Scientist: The target is a glyoxalase/fosfomycin resistance/dioxygenase domain-containing protein from Cytophagales, and the binder is an antibody Fv.

Target sequence: MKLETIVPNLMVEDVRQTINYYHGVLGFDTVSVLPESGDELDWARVKKGNVEIMFQSEDSLKKDIPELRDEEPGGGLTLFIKMTGVNEYYDYLYTSSDVVDHIKDTHYGMREFTIRDVNGYYLTFAEEIS

Starting heavy and light chains: VH: QVQLQESGPGLVKPSETLSLTCTVSGFSVDDANWHWVRQAPGKGLEWLGVINNTGITNYNTPFTSRLTISVDTSKNQFSLKLSSVTAADTAVYYCARLLVEPIGHWGQGTLVTVSS VL: EIVLTQSPDFQSVTPKEKVTITCRASQSIDTSLHWYQQKPDQSPKLLIKHVSELESGIPSRFSGSGSGTDFTLTINSLEAEDAATYYCQQLYDKPITFGQGTKLEIK

Co-folded model of the target and the binder:
């Protein structure tokens, strides 16, 4: 038995708004959506390089996992995303995103910054200092 | 090779709207953030604002009520409108792509004079 | 907003001399400091990004150093063609700001 990978599935209010933000602001591509036709989406998967993230509407996810009925989008989880070219990504993102922690070198050997996405989730983009 | 070219009227009357267009060639307007910067005669550079590839804008604080930046993907252009101009808005206006590898590019600049 | 203060405002220089221009930020901007050259009647031209990374085609006599709040542009062995106005610029926090400029003239 072998675990292969992990893909976060984030509760969001509006899946289409979310994938538009991830495409337009963060440069992710939409890989799949459900339902495949119609205006309102229950779920989507986005990808940039090897990084994948999924989003599920609040209503849809609470039906699948009723124990989440009292939870709201945007809390309790942060994403730490390793990358190369963090300076260029910061220069690209800064003017169009909500930067909550400016780019810096950390004591644990990472150069990183943190944004808050359209749903209030925090993403840290980090590159190893060589 | 990437080229940016500003176009628009060189003379604008006070209280009217200054309107400029930047035509981008050699690169898709959809693939970068596009800036407007101006320089009053004999003065330094002043950043006006930016539009990203999905139409999200960020404007310098003094201009938030007067400035509109937009993109026309079909013409590979982005534009500036600055309303209610005064003589203080007389400047050379530059469109630019800032700090994107491999190239930062500026247009040639266009002088806009605000005069009656 | 982040204020960038350059020194000196103006300098008359002799060819082949070493020239130093400073830029001080009103708060730490880490290494998000960039240098531009602007010749009369021309657009600004990016020389150096992220403090010390020379742009392609920029002569090696140009160099940059610093971090945090204090930054320096150095021209080793000035050429006549380097007579221009130099600006520092930060992209650390909104709004994007430039220094007031340093004008270099040839004696």
């Amino acid at each position: 038995m072998k675990l292969e990978t992990i893909v976060p599935n984030l509760m969001v209010e509006d899946v289409r708004q979310t994938i538009n933000y991830y495409h337009g602001v963060l440069g992710f591509d939409t890989v799949s959506v459900l339902p495949e036709s119609g205006d309102e989406l229950d779920w989507a998967r986005v990808k940039k390089g090897n990084v994948e993230i999924m989003f599920q509407s609040e209503d849809s996810l609470k039906k699948d996992i009723p124990e989440l009925r009292d939870e709201e989008p945007g809390g309790g989880l942060t994403l730490f995303i390793k990358m190369t070219g963090v300076n260029e990504y910061y220069d690209y993102l800064y003017t169009s995103s909500d930067v909550v922690d400016h780019i810096k070198d950390t004591h644990y050997g990472m150069r990183e910054f943190t944004i808050r996405d359209v749903n209030g989730y925090y993403l840290t983009f980090a590159e190893e200092i060589s | 090779q990437v080229q940016l070219q500003e176009s628009g009227p060189g003379l604008v009357k006070p209280s009217e709207t200054l309107s400029l267009t930047c035509t981008v060639s050699g690169f898709s307007v959809d693939d970068a953030n596009w800036h407007w910067v101006r320089q009053a005669p004999g003065k330094g550079l002043e950043w006006l604002g930016v539009i990203n590839n999905t139409g999200i804008t960020n404007y310098n604080t003094p201009f938030t009520s007067r400035l509109t930046i937009s993109v026309d993907t079909s013409k590979n252009q982005f534009s500036l409108k600055l309303s209610s101009v005064t003589a203080a808005d007389t400047a050379v206006y530059y469109c630019a792509r800032l700090l994107v590898e491999p190239i930062g590019h500026w247009g040639q600049g266009t002088l806009v004079t605000v005069s009656s | 907003e982040i204020v960038l203060t350059q020194s000196p405002d103006f300098q008359s220089v002799t060819p082949k001399e070493k020239v130093t221009i400073t830029c001080r930020a009103s708060q730490s901007i880490d290494t998000s400091l960039h240098w531009y050259q602007q010749k009369p009647d021309q657009s600004p031209k990016l020389l150096i990004k992220h403090v010390s990374e020379l742009e392609s085609g920029i002569p090696s006599r140009f160099s940059g150093s610093g971090s945090g709040t204090d930054f320096t542009l150095t021209i080793n062995s000035l050429e006549a063609e380097d007579a221009a106005t130099y600006y520092c610029q930060q992209l650390y926090d909104k709004p994007i700001t430039f220094g007031q400029g340093t004008k270099l003239e040839i004696k």

Numbering runs sequentially along each chain. Where does the antibody sit?

Colleague: It covers the target helix carrying Asp91, Tyr92 and Tyr94, and the following loop through Thr95 and His102, reaching out to target Gly24 and Arg111. The structures are computed, and so is every change in binding; nothing here is measured.

Scientist: The first trial combines heavy p.Asn33Gly and p.Val50Leu with light p.Asp93Glu. What happens?

Colleague: Predicted binding is far weaker, so the start remains the working design. There, heavy Asn33 hydrogen-bonds to the backbone of target Tyr92, heavy Val50 rests on target Thr95, and light Asp93 hydrogen-bonds to target His102. Glycine removes a bonding side chain, and the two longer replacements may fit poorly, but the variant cannot be placed reliably enough to tell.

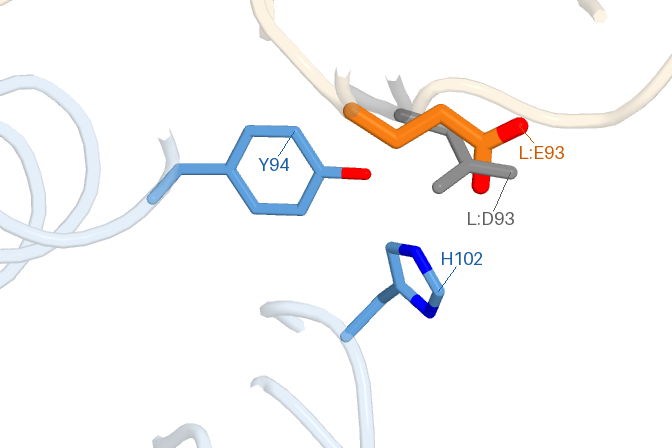
Light p.Asp93Glu laid onto the earlier pose, with the old side chain gray, the new one orange, and target Tyr94 and His102 blue. Throughout, dashed lines are the polar contacts of just the one model drawn; a bond that most other predictions lack is treated as absent in the text.

Scientist: What about heavy p.Asn33Met, p.Asn52Leu, p.Thr54Ser and p.Asn58Tyr?

Colleague: The set scores below the working design. Its placement is uncertain, leaving the new contacts unknown. Heavy Asn33 and Asn58 bond to the target backbone at Tyr92 and Thr95, so losing both amides is a plausible cost, although the other mutations could contribute.

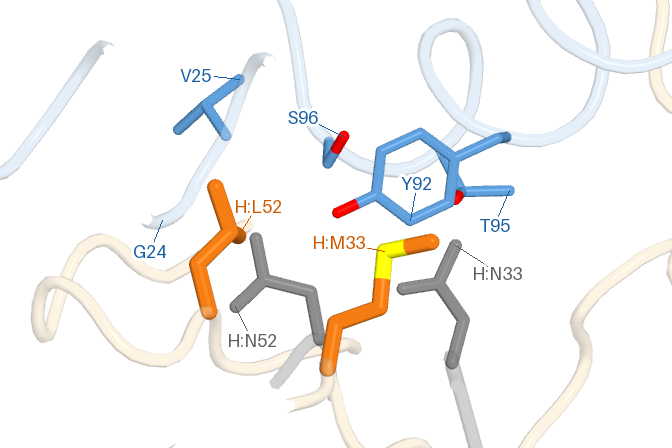
Heavy p.Asn33Met and p.Asn52Leu with target Gly24, Val25, Tyr92, Thr95 and Ser96.

Scientist: And heavy p.Asp31Asn, p.Asn52Thr and p.Asn53Ser with light p.Ile96Pro?

Colleague: These are expected to help, and all four enter the working design. In CDR-H2, heavy Thr52 lies against target Gly24 and Val25, whereas asparagine meets target Ser96. Threonine's methyl group may suit that nonpolar patch. The unchanged heavy Thr54 gains a hydrogen bond to the backbone of target Asn20, and light Pro96 settles onto target Thr95, which isoleucine only grazes. Heavy Asn31 and Ser53 make marginal contact.

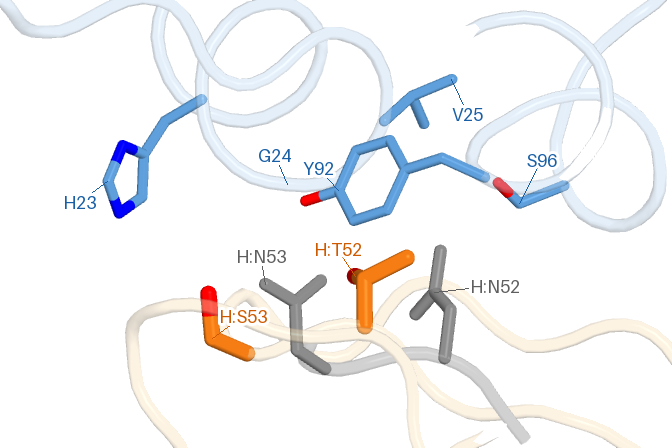
Heavy p.Asn52Thr and p.Asn53Ser with target His23, Gly24, Val25, Tyr92 and Ser96.

Scientist: Next come heavy p.Leu99Thr with light p.Ser32Thr and p.Leu91Asn.

Colleague: Predicted binding is much stronger, and all three are carried forward. In CDR-L3, light Leu91 simply leans on target Asp91 and Tyr94; asparagine keeps those contacts and hydrogen-bonds to both. Heavy His35 also comes against target Thr95, while both new threonines only brush the target. Giving polar groups partners with a similarly sized side chain is the likely benefit, though this trial does not isolate it.

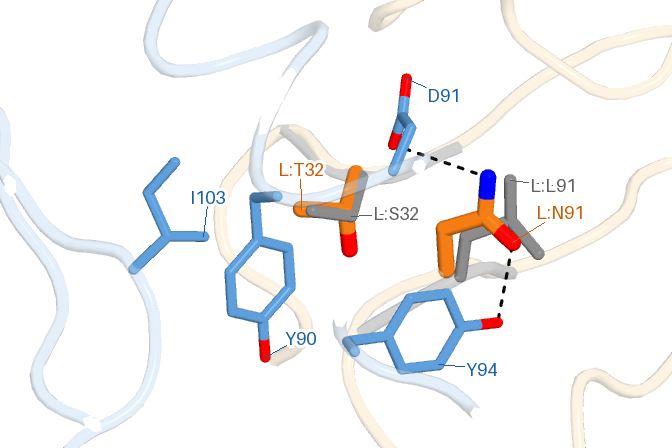
Light p.Leu91Asn and p.Ser32Thr with target Tyr90, Asp91, Tyr94 and Ile103.

Scientist: How does heavy p.Thr54Leu fare alongside light p.Ile29Val and p.Asp30Glu?

Colleague: It underperforms badly in silico. Heavy Leu54 lacks the hydroxyl to bond with the backbone of target Asn20. Light Glu30 keeps its charge but lies against target Lys104, giving up aspartate's salt bridge to target Arg111, so reach may matter as well as charge. Light position 29 has no lasting contact either way.

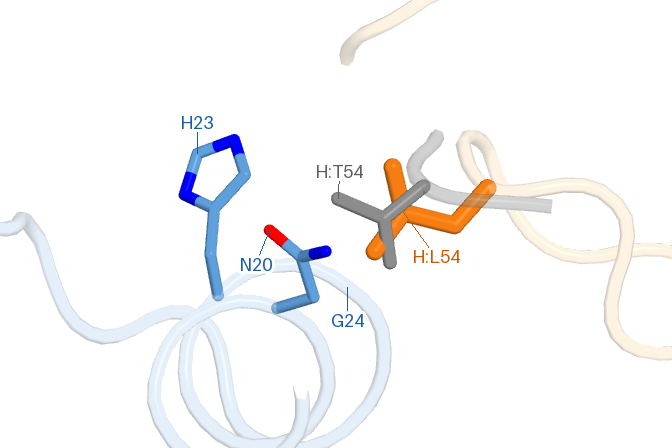
Heavy p.Thr54Leu with target Asn20, His23 and Gly24.

Scientist: What of heavy p.Asp30Leu, p.Asn33Phe and p.Val50Ala, plus light p.Asp30Tyr?

Colleague: The predicted effect is strongly negative. Heavy Phe33 touches target Gly24, Val25 and Tyr92 but loses the backbone hydrogen bond, and heavy Ala50 falls short of target Thr95. Heavy position 30 stays peripheral. Light Tyr30 trades its salt bridge for broader contact and hydrogen bonds to target Asp105 and Arg111. The added contacts apparently cannot repay the losses.

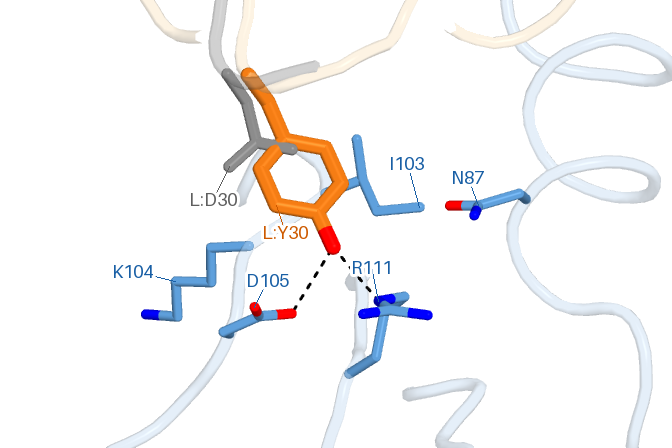
Light p.Asp30Tyr with target Asn87, Ile103, Lys104, Asp105 and Arg111.

Scientist: Suppose light p.Pro96Ile alone restores the starting residue.

Colleague: That scores far below the working design, so proline stays. Isoleucine touches target Tyr94 as well as Thr95, but heavy His35 loses target Thr95, and light Asn91 loses its hydrogen bond to target Tyr94. This single mutation shows that proline matters in this background, probably because its compact ring lets neighboring side chains reach their partners.

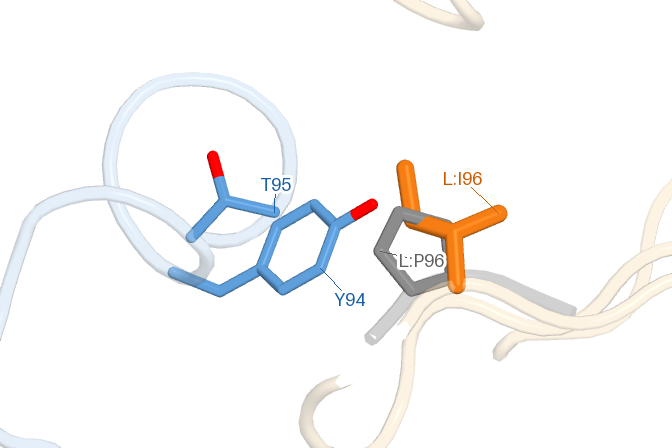
Light p.Pro96Ile with target Tyr94 and Thr95.

Scientist: And light p.Asn91Arg by itself?

Colleague: Predicted binding is about the same, and asparagine is retained. Arginine forms a salt bridge with target Asp91 but drops the hydrogen bond to target Tyr94. Light His50 and Thr31 also lose their bonds to target Asp91 and Arg111, respectively. The new charge pair seems to offset those losses and no more.

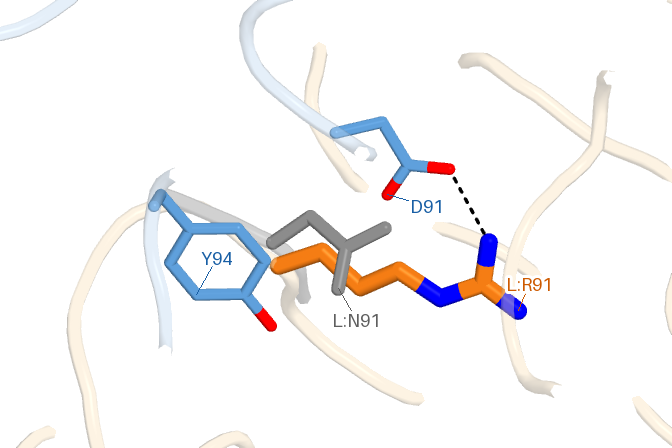
Light p.Asn91Arg with target Asp91 and Tyr94.

Scientist: What happens with light p.Asn91Ile, p.Tyr92Thr and p.Lys94Tyr, all in CDR-L3?

Colleague: They are expected to hurt greatly. No dependable pose emerges, so only the old contacts offer clues. Isoleucine cannot reproduce the side-chain hydrogen bonds of light Asn91. Light Tyr92 normally rests on target His102, while light Lys94 lies along target Tyr94 and Thr95 and bonds to the backbone of target Ser97. Disturbing any of these could be costly.

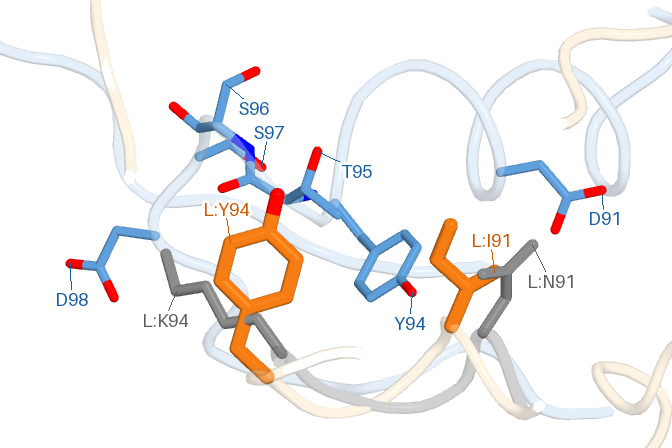
Light p.Lys94Tyr and p.Asn91Ile laid onto the earlier pose, with target Asp91 and Tyr94 through Asp98.

Scientist: How about heavy p.Leu98Ile, in CDR-H3?

Colleague: The predicted effect is neutral, so leucine stays. Isoleucine, branched nearer the backbone, sits against target Asp91 and Tyr92, which leucine only skims. Closer contact alone brings no evident gain here.

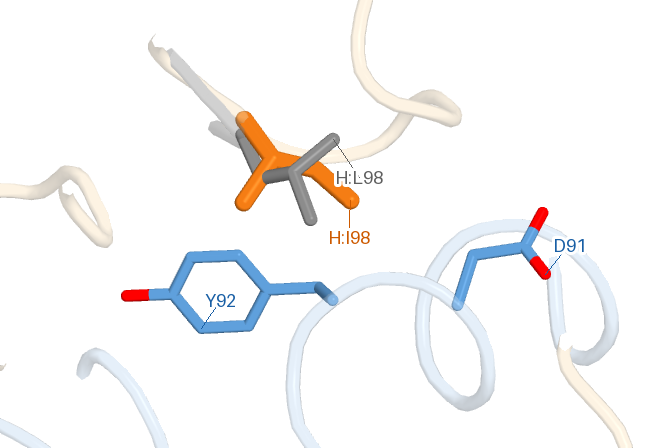
Heavy p.Leu98Ile with target Asp91 and Tyr92.

Scientist: The next trial joins heavy p.Thr54Asp and p.Thr99Asp with light p.Asp30Ser.

Colleague: It underperforms the working design in silico. Heavy Asp54 exchanges the bond to target Asn20 for bonds to target His23 and the Gly24 backbone, and heavy Asp99 moves against target Tyr92. Light Ser30 reduces the salt bridge with target Arg111 to a hydrogen bond. Losing that charge pair, or partly shielding the new carboxylates from water, may explain the decline.

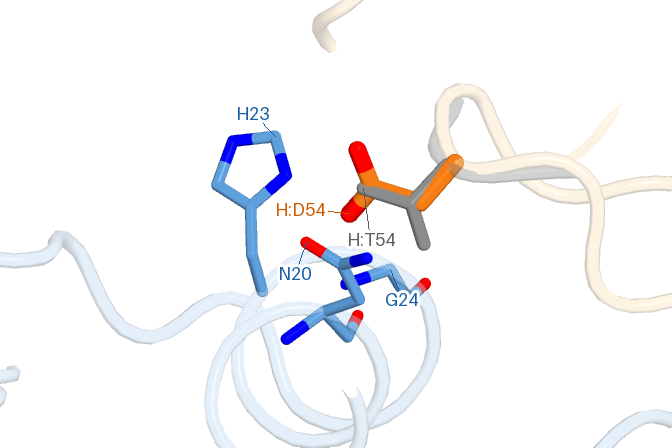
Heavy p.Thr54Asp with target Asn20, His23 and Gly24.

Scientist: What does heavy p.Pro102Gly do?

Colleague: It outperforms the working design in silico and is carried forward. This CDR-H3 position hardly meets the target, brushing target Asp91 as proline and Glu88 as glycine. The gains appear elsewhere: heavy Val100 rests on target Tyr92, and light Lys49 forms a salt bridge with target Glu88. Glycine's backbone freedom plausibly lets the loop and its neighbors settle better.

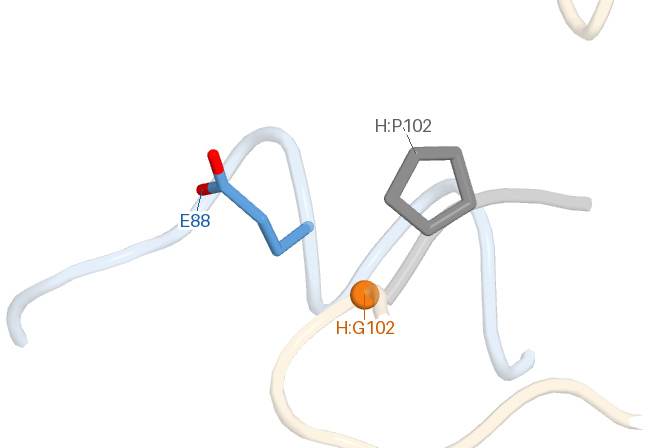
Heavy p.Pro102Gly with target Glu88, the old binder laid onto the new pose.

Scientist: And heavy p.Ala32Ile with light p.Asp30Tyr, p.His34Asn and p.Asp93Trp?

Colleague: Predicted binding is weaker. Light Tyr30 again spreads across target Ile103 to Asp105 at the expense of the salt bridge, and light Thr31 loses its bond to target Arg111. Light Trp93 still touches target His102, but without aspartate's hydrogen bond. The other two positions have little contact before or after, so the lost polar pairings are the likelier cause.

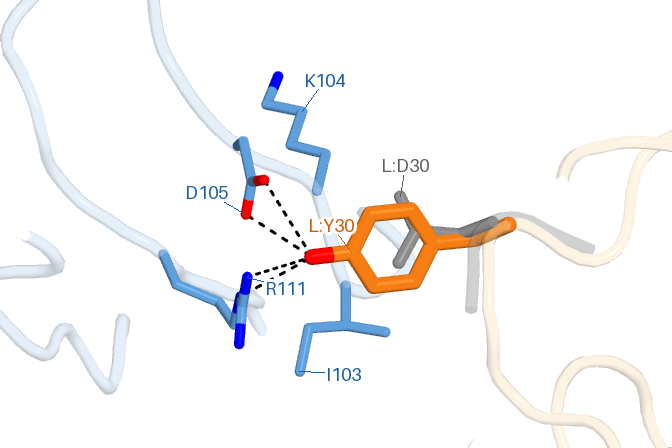
Light p.Asp30Tyr with target Ile103, Lys104, Asp105 and Arg111.

Scientist: What about heavy p.Thr54Ser and p.Leu98Ala with light p.His50Thr?

Colleague: That variant scores far below the working design. Heavy Ser54 keeps a hydroxyl yet loses the bond to target Asn20, suggesting that threonine's methyl helps seat the side chain. Heavy Ala98 cannot reach target Tyr92, where leucine now rests. Light Thr50 gives up histidine's contacts with target Glu88 and Asp91, including a hydrogen bond. All three side chains shrink, probably leaving gaps.

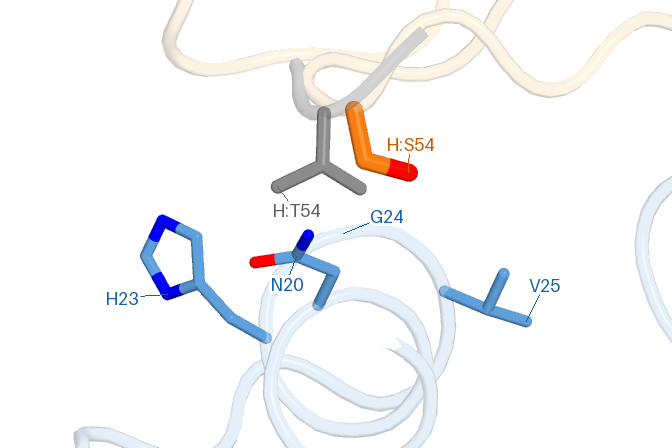
Heavy p.Thr54Ser with target Asn20, His23, Gly24 and Val25.

Scientist: How do light p.Thr31Glu, p.Asn91Met and p.Lys94Tyr fare?

Colleague: The predicted effect is large and negative. The variant has no trustworthy placement, so the cause is uncertain. All three original residues supply hydrogen bonds: light Thr31 to target Arg111, light Asn91 to target Asp91 and Tyr94, and light Lys94 to the backbone of target Ser97. Offering the target's arginine another acid does not rescue the combination.

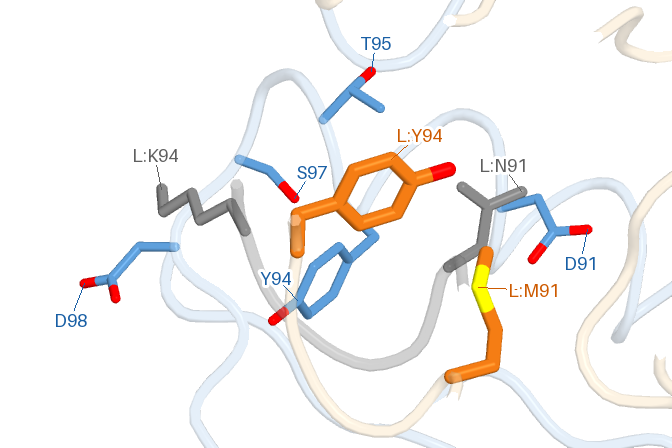
Light p.Lys94Tyr and p.Asn91Met laid onto the earlier pose, with target Asp91, Tyr94, Thr95, Ser97 and Asp98.

Scientist: Which design ranks highest overall?

Colleague: The one carrying heavy p.Asp31Asn, p.Asn52Thr, p.Asn53Ser, p.Leu99Thr and p.Pro102Gly, with light p.Ser32Thr, p.Leu91Asn and p.Ile96Pro. Its predicted binding is far stronger than the start's, and its interface is modelled with confidence.

Final sequences: VH: QVQLQESGPGLVKPSETLSLTCTVSGFSVDNANWHWVRQAPGKGLEWLGVITSTGITNYNTPFTSRLTISVDTSKNQFSLKLSSVTAADTAVYYCARLTVEGIGHWGQGTLVTVSS VL: EIVLTQSPDFQSVTPKEKVTITCRASQSIDTTLHWYQQKPDQSPKLLIKHVSELESGIPSRFSGSGSGTDFTLTINSLEAEDAATYYCQQNYDKPPTFGQGTKLEIK

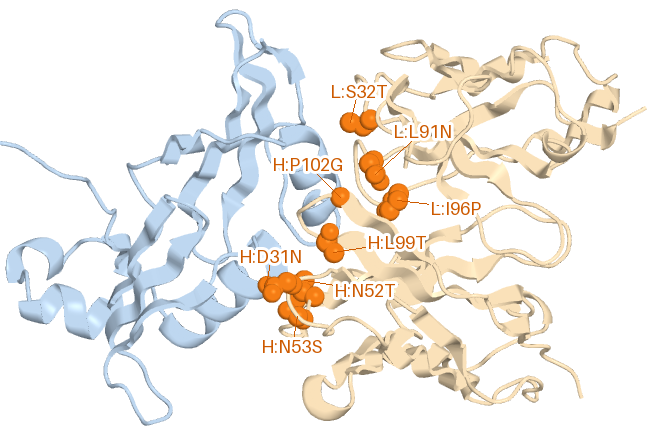
The whole final complex, with the target pale blue, the binder pale orange, and side chains that differ from the start as orange spheres.

Scientist: So what does this target want from a binder?

Colleague: The predictions favor polar partners for target Asp91 and Tyr94: light Asn91 bonds to both, with light His50 assisting at the aspartate, though light Arg91 does about as well. Target Thr95 suits a snug surround of light Pro96 and Lys94 with heavy His35 and Val50. Target Tyr92 takes aliphatic contact from heavy Leu98 and Val100, apparently aided by flexible heavy Gly102.

Around that core, they favor heavy Asn33 and Asn58 bonding to the target backbone, and heavy Thr52 and Thr54 against the target helix spanning Asn20 to Val25. Light Asp30 and Thr31 pair with target Arg111, light Asp93 with target His102, and light Lys49 with target Glu88.

They generally disfavor trading these polar pairings for bulk, or shrinking side chains that already reach the target. The preferences for light Pro96 and heavy Gly102 rest on single mutations; most others are inferred from combinations and modelled contacts.